# Exploring a nanobody against a Lentinula TUDOR domain protein

Our target is the hypervirulence associated protein TUDOR domain-containing protein from Lentinula.

Target sequence: MADKLSKGQEVSWKWGGGNPSGVIEEIVADGKVEVTSNKGNTTTRIGRGEDDPAVKISRKGNDVVKLAHELNEVKDSE

Starting nanobody, numbered sequentially along the chain: QVQLQESGGGLVQAGGSLRLSCAASGNFDSDDPMGWYRQAPGKERELVASIDDDGNPDYADSVKGRFTISRDNAKNTVYLQMNSLKPEDTAVYYCAAFDMNIDYYSVTGGSEQAYWGQGTQVTVSS

All the structures and binding changes we discuss are computed predictions, not experimental observations.

## Round 1: Tyr115 to Phe

Our first substitution, Tyr115 to Phe in the binder's CDR3, leaves predicted affinity about where it is. Either ring rests against the target's Lys39, so the hydroxyl seems dispensable here. Elsewhere, the binder's Asp31 gains a salt bridge to the target's Arg59, with no clear benefit. The starting design remains our baseline.

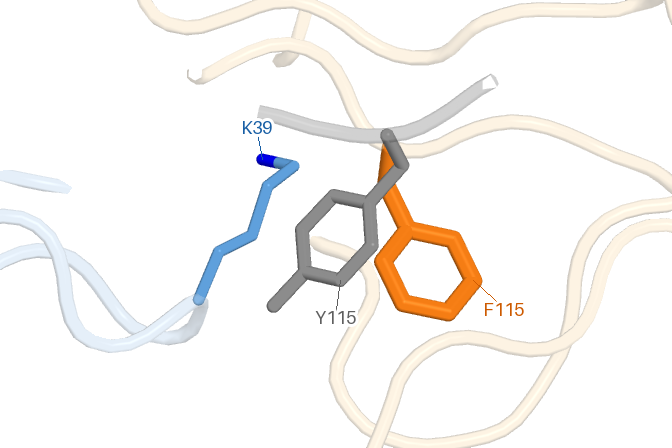
Tyr115 to Phe beside the target's Lys39, with the old side chain in gray, the new one in orange and target residues in blue. Dashes in these pictures mark polar contacts in a single prediction; the text follows the consensus of the predictions, so the two can differ.

## Round 2: Asp58 to Leu

Changing Asp58 to Leu, in CDR2, renders the binder less potent at binding in the prediction. The aspartate only grazes the target's Gly16 and Gly17, and with leucine the complex cannot be modelled reliably. A glycine loop offers mostly polar backbone, which may make it a poor partner for a greasy side chain. We keep the baseline.

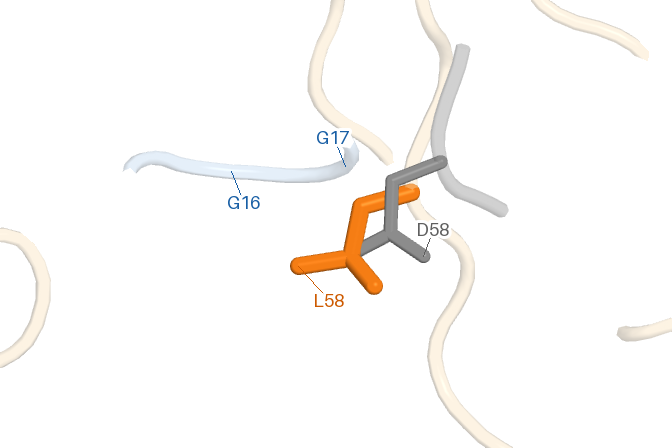
Asp58 to Leu, near the target's Gly16 and Gly17.

## Round 3: Ser50 to Lys and Pro57 to His

For the variant with Ser50 to Lys and Pro57 to His, both in CDR2, predicted affinity falls relative to the baseline. Ser50 has no consistent partner on the target, Pro57 just brushes the target's Gly17, and the variant's placement is uncertain. Added bulk or the loss of proline's rigidity could disturb the loop, but these contacts don't explain the result. Neither substitution is kept.

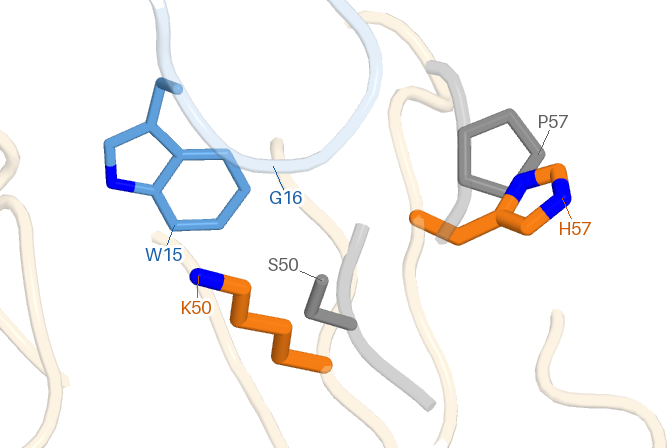
Ser50 to Lys and Pro57 to His, with the target's Trp15 and Gly16.

## Round 4: Asp29 to Asn and Asp58 to Phe

Now the binder is modified through Asp29 to Asn in CDR1 and Asp58 to Phe in CDR2, and its computed affinity falls. Asp29 lightly touches the target's Asn38, Gly61 and Asn62, while Asp58 skirts the glycine loop. We get no trustworthy structure for the variant. A second hydrophobic residue at 58 fits our earlier reading, though losing the charge at 29 could also matter. We drop both.

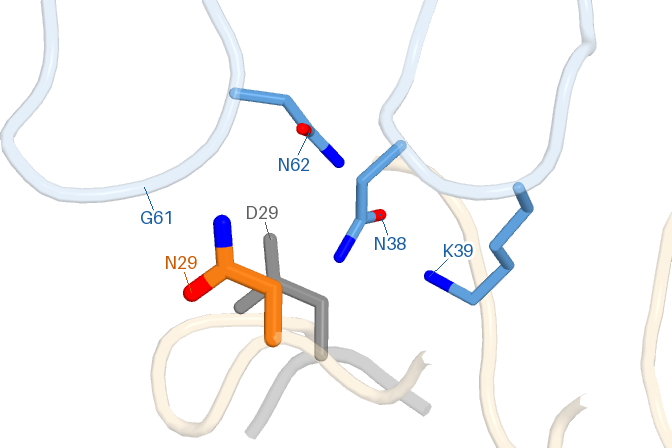
Asp29 to Asn, near the target's Asn38, Lys39, Gly61 and Asn62.

## Round 5: Tyr104 to Ala

Under Tyr104 to Ala, in CDR3, predicted binding is worse. The tyrosine lies against the target's Trp15 and Gly16, and with alanine no dependable binding arrangement emerges. In this particular binder, the ring may help hold CDR3 against the tryptophan loop. The baseline stands.

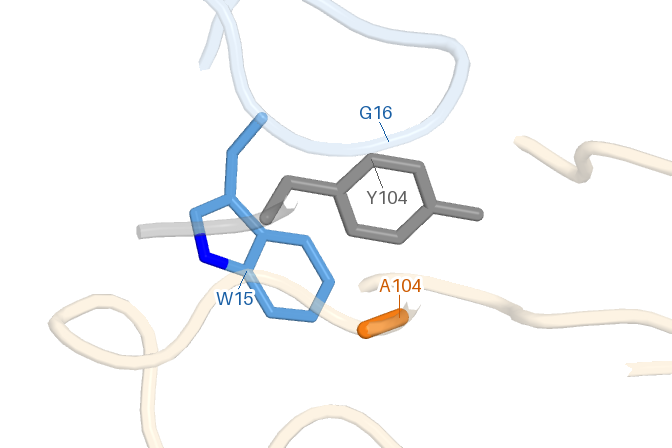
Tyr104 to Ala, overlaid on the earlier design's pose, with the target's Trp15 and Gly16.

## Round 6: Asp31 to Ser and Asn101 to Leu

In silico, affinity declines with Asp31 to Ser in CDR1 and Asn101 to Leu in CDR3. In the baseline, Asp31 touches the target's Gly61 and hydrogen-bonds to its backbone. Asn101 sits against the target's Thr43 and Val64, bonding to the Val65 backbone and, through its own backbone, to Arg45.

The variant's position is unresolved. Leucine cannot make side-chain hydrogen bonds, and serine is shorter than aspartate and uncharged, so either could be responsible. Neither goes forward.

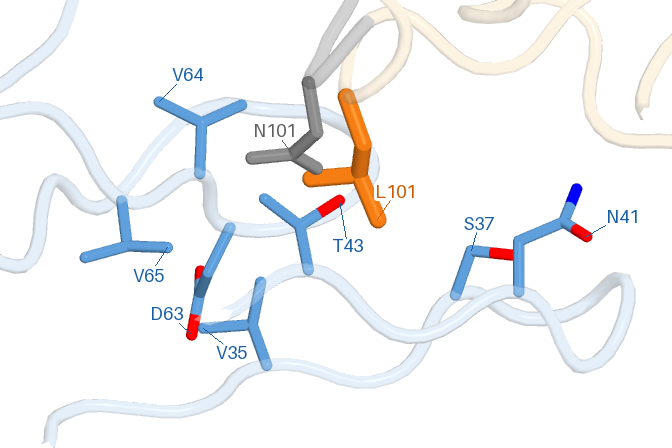
Asn101 to Leu, among target residues including Thr43, Asp63, Val64 and Val65.

## Round 7: Tyr104 to Ala and Tyr115 to Phe

Taking Tyr104 to Ala together with Tyr115 to Phe improves predicted affinity by a large margin. Ala104 still touches the target's Trp15, though no longer Gly16, and Phe115 now meets Asn38 as well as Lys39.

Contacts shift elsewhere, too. The binder's Asn27 and Asp31 gain backbone hydrogen bonds to the target's Asn38 and Arg59, respectively, and its Asp29 settles against Lys60. In exchange, the binder gives up Asp31's packing against Gly61, Asp32's salt bridge to Lys39 and Met100's backbone bond to Lys66.

Remember that, taken singly, one substitution is predicted to hurt and the other to change little. The gain belongs to the pair, perhaps because together they let the loops seat differently. This is our new baseline.

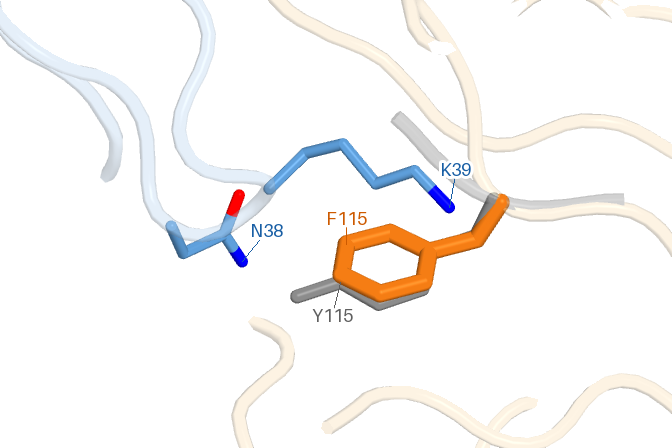
Tyr115 to Phe beside the target's Asn38 and Lys39, with the old binder overlaid on the new pose.

## Round 8: Asn101 to Ser and Phe115 to Gly

Two CDR3 substitutions, Asn101 to Ser and Phe115 to Gly, render the binder far less potent at binding, as modelled. In our current baseline, Asn101 touches the target's Thr43 and hydrogen-bonds to the backbone of Asp63 and Val65, while Phe115 covers Asn38 and Lys39. The variant cannot be placed with confidence. Serine may be too short for those bonds, and glycine removes the ring entirely, but we can't separate the effects. We keep neither.

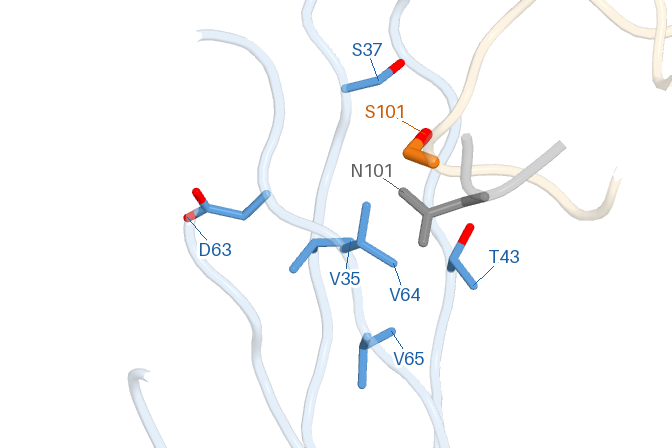
Asn101 to Ser, with nearby target residues including Thr43, Asp63 and Val65.

## Round 9: Val107 to Leu

For the Val107 to Leu variant, predicted affinity rises over the baseline. Neither residue at this CDR3 position makes a lasting contact with the target, so the contacts offer no explanation. An effect on the loop's own shape is possible, but that is conjecture. Leu107 joins Ala104 and Phe115 in the baseline.

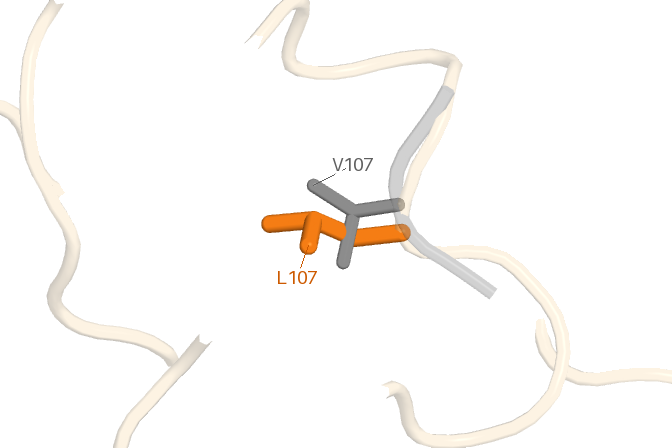
Val107 to Leu, with no target residue close enough to be drawn.

## Round 10: Met100 to Asp and Glu112 to Asp

Here we modify CDR3 through Met100 to Asp and Glu112 to Asp, and computed affinity falls steeply. Met100 nestles among the target's Trp13, Trp15, Pro20 and Arg59, with a backbone hydrogen bond to Trp15. Glu112 only skims the target's Lys39 and Asn41. The variant has no reliable structure. Putting a charge between tryptophans is the likelier problem, though this pair alone cannot establish that. Both are discarded.

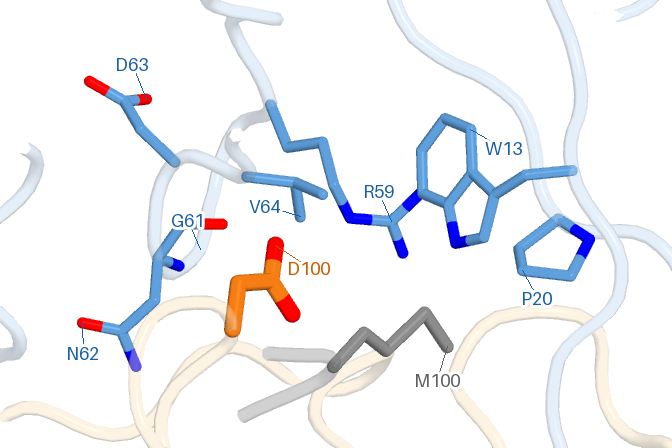
Met100 to Asp, overlaid on the earlier design's pose, with target residues including Trp13, Pro20 and Arg59.

## Round 11: Asp31 to Ser and Asp99 to Ile

Under Asp31 to Ser in CDR1 and Asp99 to Ile in CDR3, predicted binding is much worse. Asp31 now lies along the target's Arg59 and Lys60, hydrogen-bonding to both, and Asp99 touches the target's Asn62. How the variant would sit is unclear. Removing negative charge near a basic strand could be costly, as could a hydrocarbon side chain beside an asparagine. The baseline is unchanged.

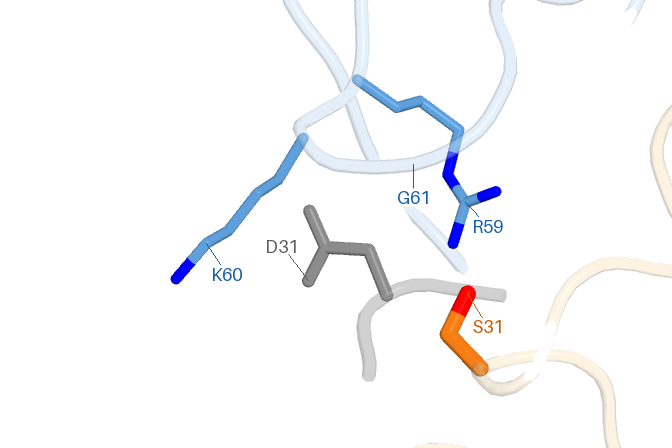
Asp31 to Ser, alongside the target's Arg59, Lys60 and Gly61.

## Round 12: Phe115 to Leu

In silico, Phe115 to Leu brings a large decline in affinity. The phenylalanine leans on the target's Asn38 and Lys39, whereas leucine gives no credible model of the complex. Hydrophobicity alone appears insufficient. A flat ring probably fits better against the amide and the lysine's long chain, which agrees with the tyrosine and glycine variants we have seen. Phe115 stays.

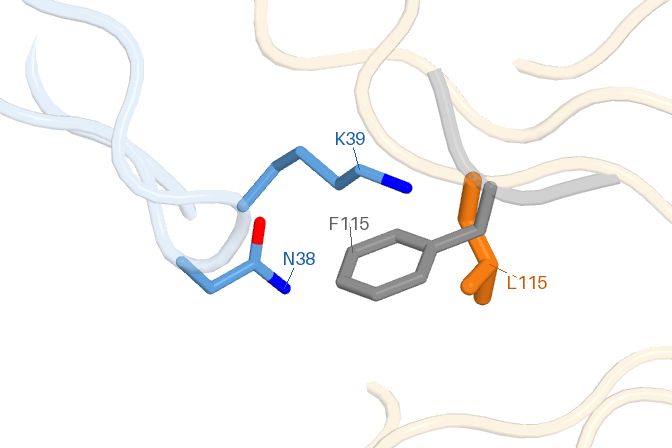
Phe115 to Leu, overlaid on the earlier design's pose, with the target's Asn38 and Lys39.

## Round 13: Met100 to Asp

Met100 to Asp, on its own, greatly weakens predicted affinity. We lose the methionine's fit among the target's Trp13, Trp15, Pro20 and Arg59, and no well-defined arrangement replaces it. So this substitution is sufficient for a large loss, even without the change at 112. Presumably the largely nonpolar pocket suits a flexible, uncharged chain, despite the nearby arginine. We retain Met100.

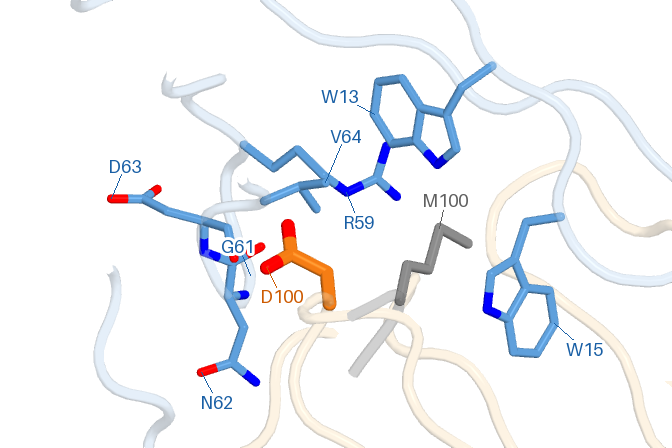
Met100 to Asp, overlaid on the earlier design's pose, with target residues including Trp13, Trp15 and Arg59.

## Round 14: Ile51 to Met and Asp53 to Glu

Ile51 to Met with Asp53 to Glu, both in CDR2, renders the binder much less potent at binding in the calculation. Ile51 hardly reaches the target's Trp15, but Asp53 forms a salt bridge with its Arg59. The variant's orientation is uncertain. Glutamate preserves the charge, so its extra length may spoil the geometry, or methionine may disturb the loop's support. Neither is adopted.

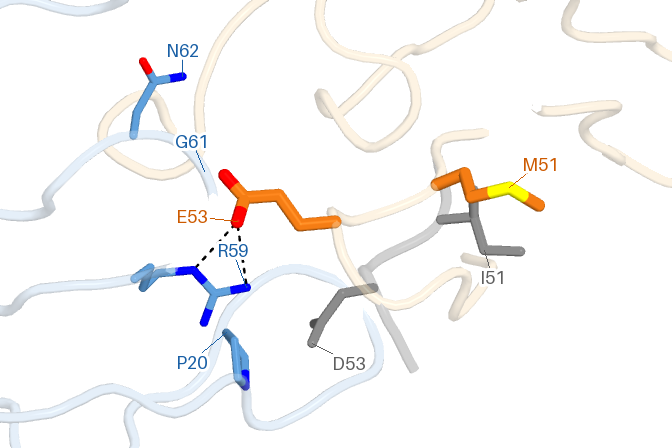
Asp53 to Glu and Ile51 to Met, with the target's Pro20, Arg59, Gly61 and Asn62.

## Round 15: Asp52 to Arg and Asp99 to Tyr

For the variant with Asp52 to Arg in CDR2 and Asp99 to Tyr in CDR3, predicted affinity falls sharply. Asp52 rests against the target's Trp15 and Asp99 against its Asn62, and we cannot say where the variant would bind. Both replacements add bulk and remove negative charge, and arginine might also repel the target's Arg59. Either could account for the loss, and the baseline holds.

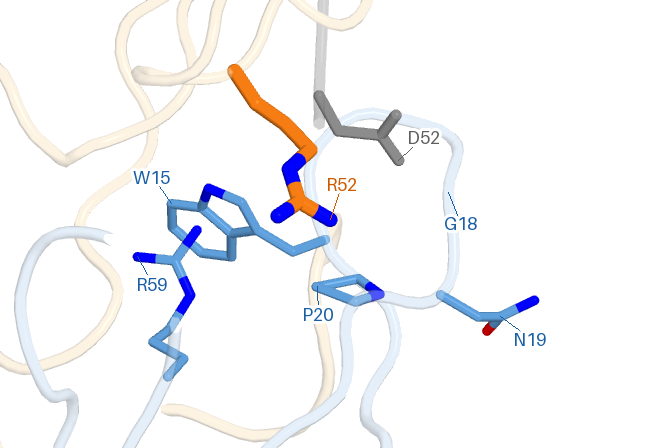
Asp52 to Arg, near target residues including Trp15, Pro20 and Arg59.

## Round 16: Met100 to Glu and Ala114 to Gly

With CDR3 modified through Met100 to Glu and Ala114 to Gly, modelled affinity drops a long way. Met100 occupies the target's tryptophan pocket, and Ala114 makes a backbone hydrogen bond to the target's Lys39. No convincing complex emerges for the variant. Glutamate is closer to methionine in length than aspartate is, so charge may be the shared problem, although glycine could also loosen the loop. We keep neither.

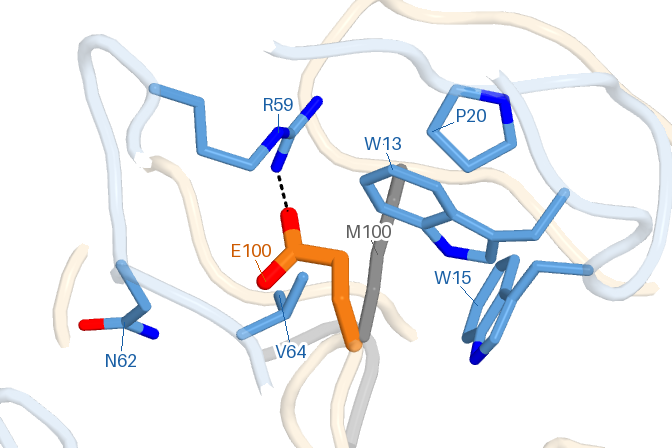
Met100 to Glu, among target residues including Trp13, Trp15, Pro20 and Arg59.

## The resulting design and what this target wants

Our best design carries Tyr104 to Ala, Val107 to Leu and Tyr115 to Phe. It is predicted to bind far better than the starting nanobody, with a confidently modelled interface.

Final sequence: QVQLQESGGGLVQAGGSLRLSCAASGNFDSDDPMGWYRQAPGKERELVASIDDDGNPDYADSVKGRFTISRDNAKNTVYLQMNSLKPEDTAVYYCAAFDMNIDAYSLTGGSEQAFWGQGTQVTVSS

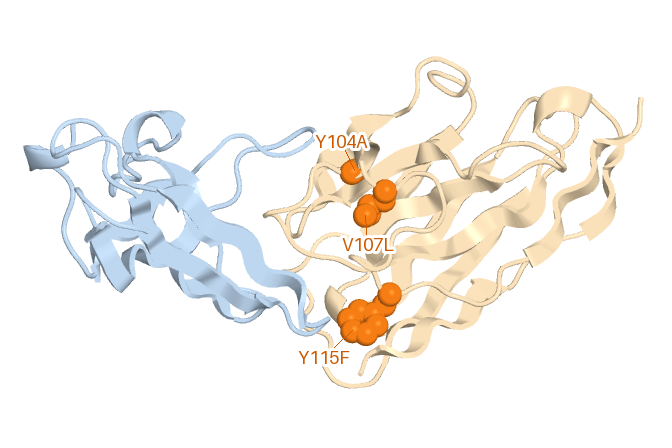
The whole final complex, with the target in pale blue, the binder in pale orange and side chains that differ from the start as orange spheres.

So what do the predictions favor? First, they favor covering the target's Trp15 region. The binder's Met100 supplies a flexible, nonpolar side chain there, joined by Pro33, Asp52 and Phe98, with backbone hydrogen bonds from Met100 and Ile102. Second, they favor an aromatic ring at binder position 115, against the target's Asn38 and Lys39. Phenylalanine pays off in combination with Ala104, and Leu107 adds a benefit that the contacts leave unexplained.

Third, they favor keeping the polar surroundings. The binder's Asp31, Asp32, Asp53 and Asp99 meet the target's stretch from Arg59 to Asn62, and its Asn101 bonds to the backbone of Asp63 and Val65. This advice is less certain, since these positions are either changed only in pairs or left untested.

The predictions argue against an acidic residue at binder position 100, a non-aromatic one at 115 and a hydrophobic one at 58. They also caution us against judging a substitution only in isolation, because its effect can reverse in the company of another.